User: What is the starting design, and how does it sit on its target, a virion structural protein?
Target: MAFTIFENMAKPGDDLYYDPDFRLVLETHLNILINRAAAREDIPLDLFYQYEGDFYGYLVEKGISPEYHFIHLRMNGMTNPNQFAKEMRDDSNPLVRPVLIRPNQNLIDGIVRLYMSRKFK
Starting antibody Fv: VH: EVQLQQSGPGLVKPSQTLSLTCAISGDSDPDSVSDWNWIRQSPSRGLEWLGRTYFFYKWRNDYAVSVKSRITINPDTSKNQFSLQLNSVTPEDTAVYYCARLLIYLDPSSYIEKMDVWGQGTMVTVSS VL: QAVVTQPASVSGSPGQSITISCTGTSSDSFEYMAISWYQQHPGKAPKLIIYEDSERPSGISYRFSGSKSGNTASLTISGLQAEDEANYYCSSFDDKVSFGGGTKVTVL

Model: All structures and binding changes here are computed, and none is confirmed by measurement. Numbering runs sequentially along each chain.

The heavy loops surround a target helix: Asp35 forms a salt bridge with target Arg113, Tyr54 and Phe56 lie against that arginine, and Leu106 meets target Ile111 and Leu114. The light chain reaches target Arg36, Arg40 and Asn106.

User: How does heavy Tyr57→Phe affect recognition of the target?

Model: Predicted recognition is essentially the same. Without its hydroxyl, this CDR-H2 ring still meets target Lys11 and Pro12 and adds Val112 and Met116, while light Asp53 loses its salt bridge to target Arg36. The hydroxyl seems dispensable. The starting design remains the reference, the best so far.

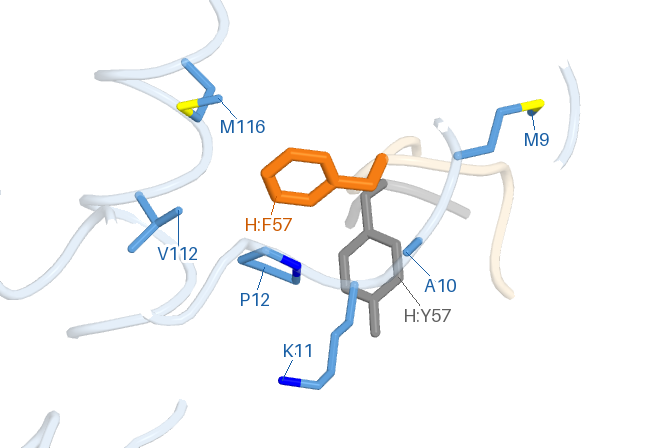
Heavy Tyr57→Phe, old side chain gray and new orange, with target Lys11, Pro12, Val112 and Met116 in blue. Each close-up shows one of several predicted models, with close polar atoms joined by dashes; some don't hold up in repeat predictions, and the text doesn't count them.

User: What is the expected outcome of heavy Pro30→Gly with heavy Tyr111→Asn?

Model: Likely greatly impaired relative to the reference. The Pro30 backbone hydrogen-bonded to target Lys119, and Tyr111 covered target Ile32 and Leu107. The variant cannot be placed reliably, so a looser CDR-H1 and lost hydrophobic cover are only possible causes.

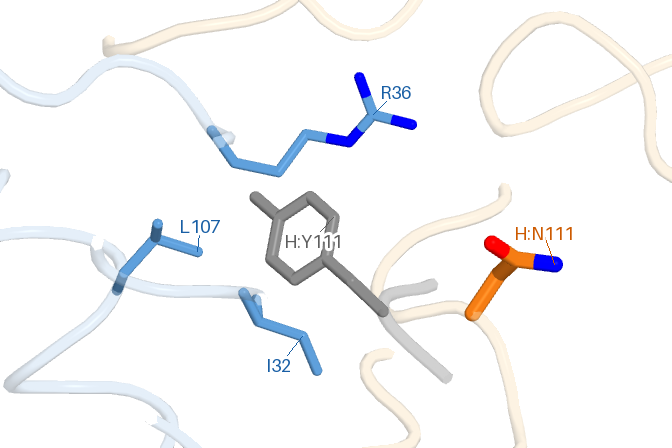
Heavy Tyr111→Asn with target Ile32, Arg36 and Leu107.

User: Does heavy Phe55→Ile with heavy Met115→Phe reduce affinity?

Model: No, predicted affinity increases. In CDR-H2, Ile55 gives up target Phe6 and Met9 but keeps Glu7 and the backbone hydrogen bond to Arg113, while heavy Tyr57 picks up Met9. Neither residue at heavy 115 touches the target consistently. The contacts leave the gain unexplained, and both changes enter the reference.

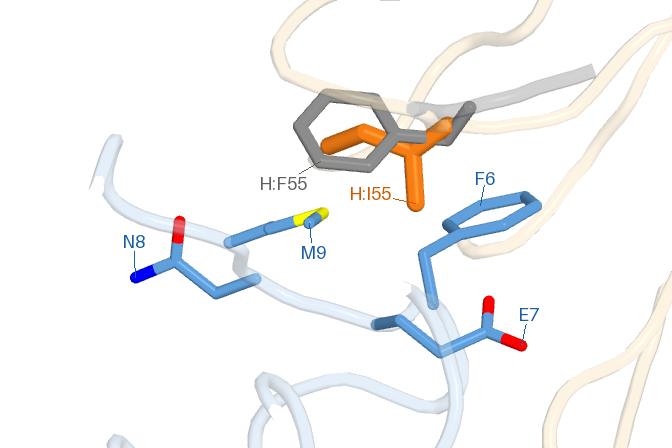
Heavy Phe55→Ile with target Phe6, Glu7 and Met9.

User: What is predicted for heavy Asp31→Glu with heavy Ser32→Asn?

Model: Decline. In CDR-H1, Glu31 trades a backbone hydrogen bond to target Arg118 for a salt bridge to Lys121. Asn32, like the serine, only grazes target Leu114, and heavy Tyr57 loses target Pro12. A bridge to the target's probably mobile last residue may be worth little.

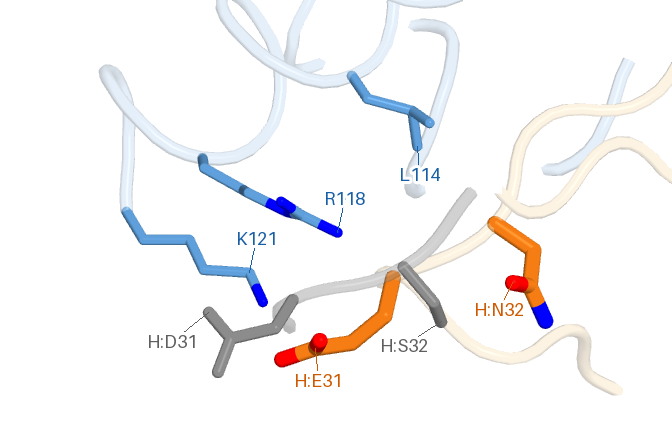
Heavy Asp31→Glu and Ser32→Asn with target Leu114, Arg118 and Lys121.

User: Is heavy Ser34→Asp with light Asp95→Asn harmful or helpful?

Model: Harmful, the predictions say. Asp34 keeps the backbone hydrogen bond to target Arg113, and Asn95 turns a faint contact with target Asn106 into a hydrogen bond, but heavy Tyr57 loses target Met9. Placing another negative charge near target Glu7 might contribute.

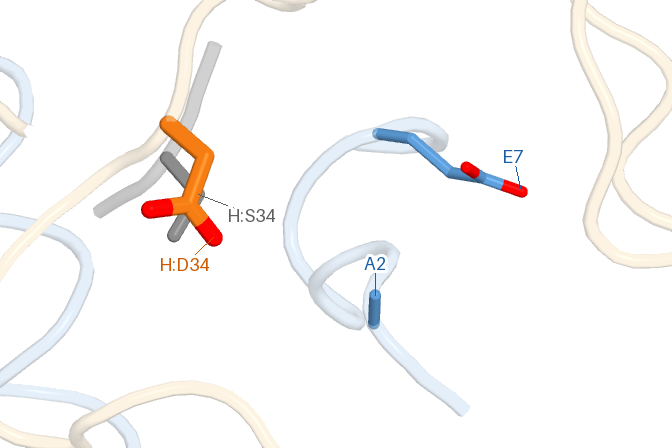
Heavy Ser34→Asp with target Ala2 and Glu7.

User: What do heavy Phe56→Tyr and light Ala34→Trp together do to recognition?

Model: Predicted recognition suffers badly. Phe56 nestled among target Met9, Asp109, Val112 and Arg113, while Ala34 just brushed target Arg36. No dependable arrangement emerges for the variant; either enlargement could crowd the interface.

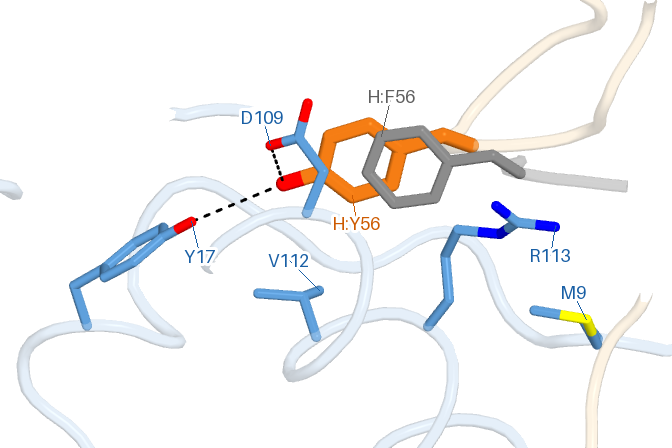
Heavy Phe56→Tyr with target Met9, Asp109, Val112 and Arg113.

User: How should heavy Leu106→Ile compare with the reference?

Model: Likely improved. Leucine met target His29 and Ile111; isoleucine lies along Leu107, Gly110, Ile111 and Leu114. Also in CDR-H3, Pro108 gains target Thr28 and His29, and Tyr111 trades target Gly110 for Ile32. Branching nearer the backbone seems to fit this hydrophobic helix face better. Ile106 joins the reference.

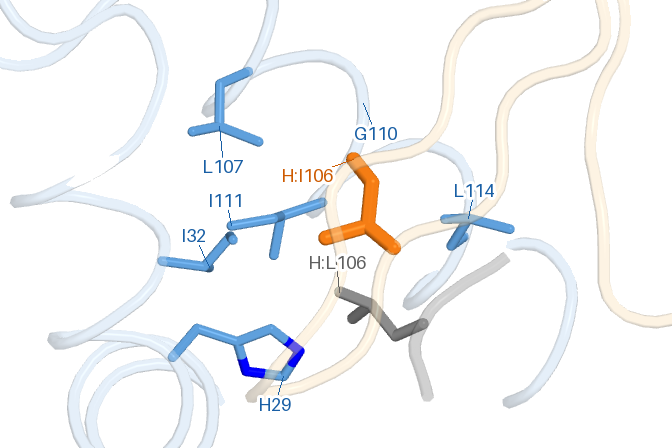
Heavy Leu106→Ile with target His29, Leu107, Gly110, Ile111 and Leu114.

User: Does heavy Tyr54→Phe with heavy Asp107→Tyr lower affinity?

Model: Yes, predicted affinity falls sharply. Tyr54 rested on target Arg113, and Asp107 skimmed target His29 and Ile32. The variant's placement is too uncertain to show whether the missing hydroxyl or the added bulk matters.

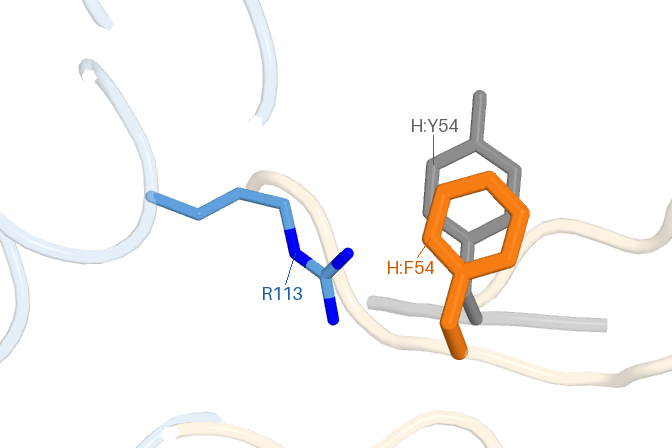
Heavy Tyr54→Phe with target Arg113.

User: What is expected of heavy Phe56→Leu with heavy Tyr57→Gly?

Model: Improvement. Leu56 retains target Asp109, Val112 and Arg113, while Gly57 largely lets go of Met9 and Pro12. Hydrogen bonds appear from heavy Arg52 to target Asn106, the heavy Tyr111 backbone to target Arg36, and light Asp95 to target Asn104. Target Arg36 loses its bridge to light Asp53 but also its unfavorable neighbor, light Lys68. A slimmer CDR-H2 may let the antibody settle differently. Both changes enter the reference.

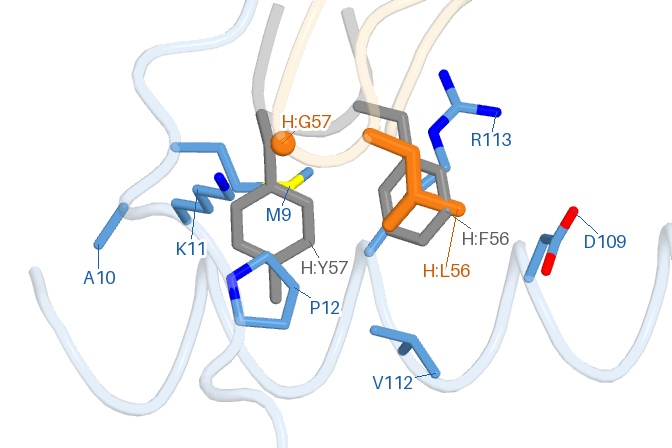
Heavy Phe56→Leu and Tyr57→Gly with target Met9, Pro12, Asp109, Val112 and Arg113.

User: Does heavy Ile55→Phe with heavy Pro108→Asp help or harm the complex?

Model: It is predicted to harm it. Phe55 reaches target Phe6 again, but heavy Ile24 and Trp36 lose that residue. Asp108 only grazes target Thr28 and His29, where proline sat snugly. The ring may displace other contacts, or CDR-H3 may miss proline's rigidity.

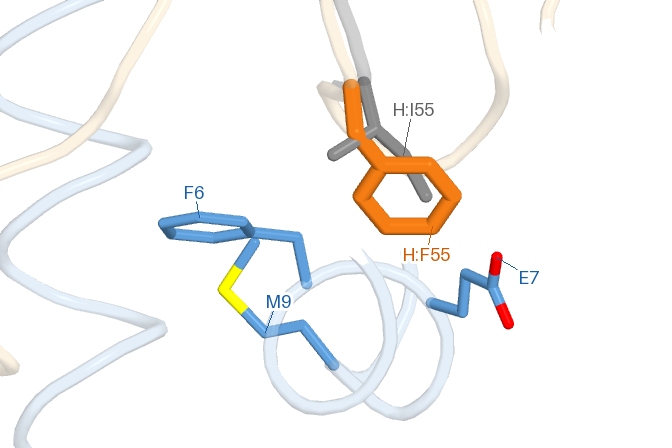
Heavy Ile55→Phe with target Phe6, Glu7 and Met9.

User: How does recognition respond to heavy Gly57→Tyr with heavy Ile106→Leu?

Model: It suffers greatly in the predictions. Tyr57 gains firm contact with target Pro12 and Val112, but Leu106 exchanges the hydrophobic helix face and a backbone hydrogen bond to target Arg118 for His29. Heavy Ile24 also loses target Ile5 and Phe6. This agrees with the earlier preference for isoleucine, though tyrosine may share responsibility.

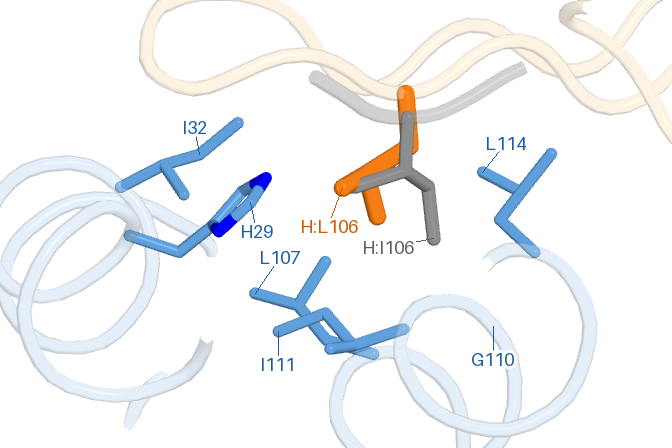
Heavy Ile106→Leu with target His29, Leu107, Gly110, Ile111 and Leu114.

User: What is the outlook for heavy Ile106→Leu with heavy Pro108→Asp?

Model: Binding is likely impaired relative to the reference. Leu106 touches target His29 and Leu114 but loses Leu107, Gly110, Ile111 and the Arg118 bond. Asp108 makes no lasting contact, and light Asp94 loses its bond to target Asn106. Both rounds with Asp108 decline, but neither isolates it.

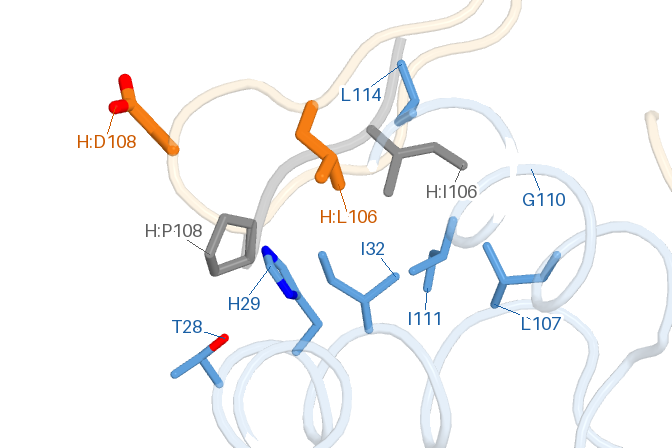
Heavy Ile106→Leu and Pro108→Asp with target Thr28, His29, Ile111 and Leu114.

User: Does heavy Tyr111→Glu reduce affinity?

Model: Yes, predicted affinity decreases. Glutamate keeps target Leu107 but loses tyrosine's packing and backbone hydrogen bond with Arg36, and forms no salt bridge. A broad ring apparently suits this spot better than an opposite charge.

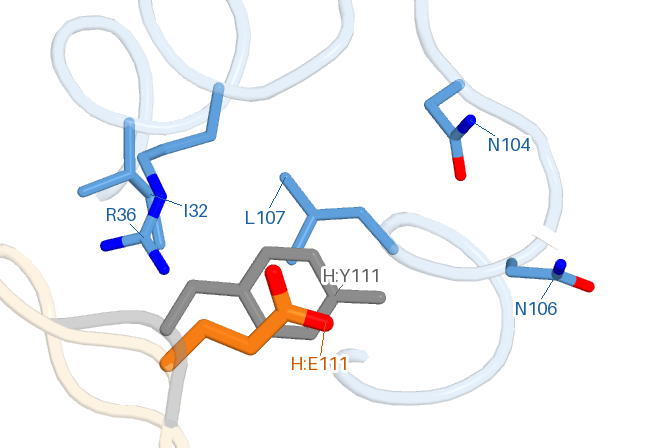
Heavy Tyr111→Glu with target Arg36 and Leu107.

User: What verdict describes predicted binding for heavy Asp107→Glu with light Tyr32→Lys?

Model: Decline. The previously marginal heavy 107 gains a salt bridge to target Arg118. In CDR-L1, Lys32 keeps the backbone hydrogen bond with target Ala37, but replaces tyrosine's packing against Asn35 and Arg40 with a positive charge beside Arg40. That may outweigh the bridge.

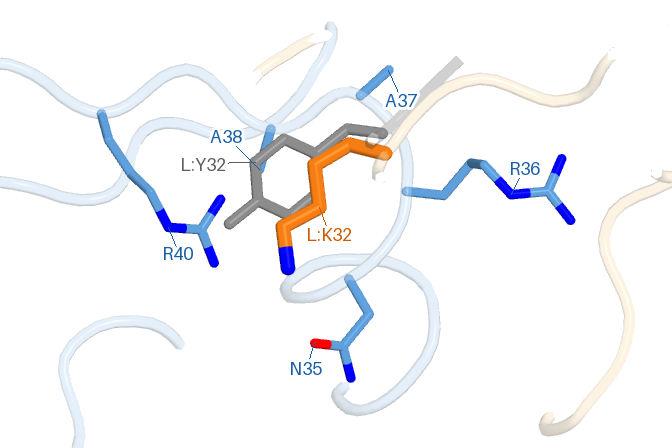
Light Tyr32→Lys with target Asn35, Ala37 and Arg40.

User: Is heavy Asp35→Trp with light Tyr32→Glu helpful or harmful?

Model: Very harmful, as predicted for this pair. The changes remove the acid that paired with target Arg113 and the ring that lay against target Asn35 and Arg40. The variant finds no trustworthy position, so their effects cannot be separated.

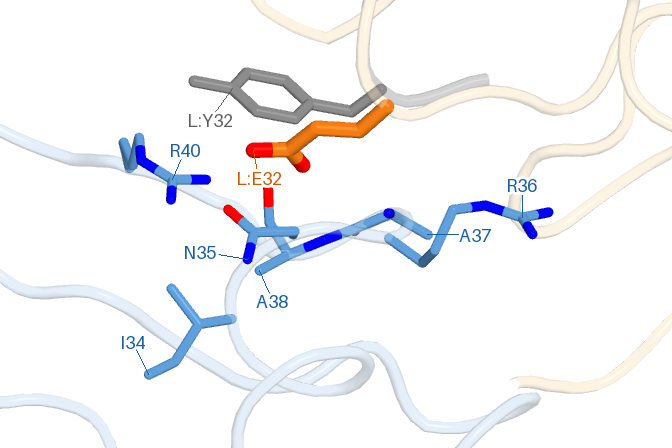
Light Tyr32→Glu laid onto the earlier design's pose, with target Asn35, Ala37 and Arg40.

User: Which design comes out best?

Model: The one carrying heavy Phe55→Ile, Phe56→Leu, Tyr57→Gly, Leu106→Ile and Met115→Phe. It is predicted to bind far better than the start, with a confidently modelled interface.
Final design: VH: EVQLQQSGPGLVKPSQTLSLTCAISGDSDPDSVSDWNWIRQSPSRGLEWLGRTYILGKWRNDYAVSVKSRITINPDTSKNQFSLQLNSVTPEDTAVYYCARLLIYIDPSSYIEKFDVWGQGTMVTVSS VL: QAVVTQPASVSGSPGQSITISCTGTSSDSFEYMAISWYQQHPGKAPKLIIYEDSERPSGISYRFSGSKSGNTASLTISGLQAEDEANYYCSSFDDKVSFGGGTKVTVL

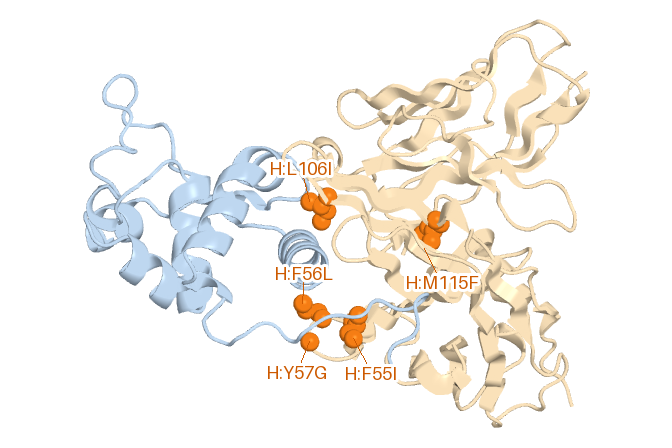
The final complex, target pale blue and binder pale orange, with changed side chains as orange spheres.

User: What does this target want from a binder?

Model: The predictions favor a close fit around the helix from target Leu107 to Arg118. Its hydrophobic face suits isoleucine at heavy 106. Target Arg113 is held by acidic heavy Asp35, aromatic Tyr54 and the backbones of heavy 34 and 55. Nearby, the favored CDR-H2 is slim, with Ile55, Leu56 and Gly57, although those gains come from paired changes.

At the edges, the predictions favor keeping heavy Pro108 against target Thr28 and His29, heavy Ile24 and Trp36 against target Ile5 and Phe6, and tyrosines at heavy 111 and light 32 against target Arg36 and Arg40. They argue against swapping those rings for charges, restoring bulk to CDR-H2, or counting on a new salt bridge to repay lost packing.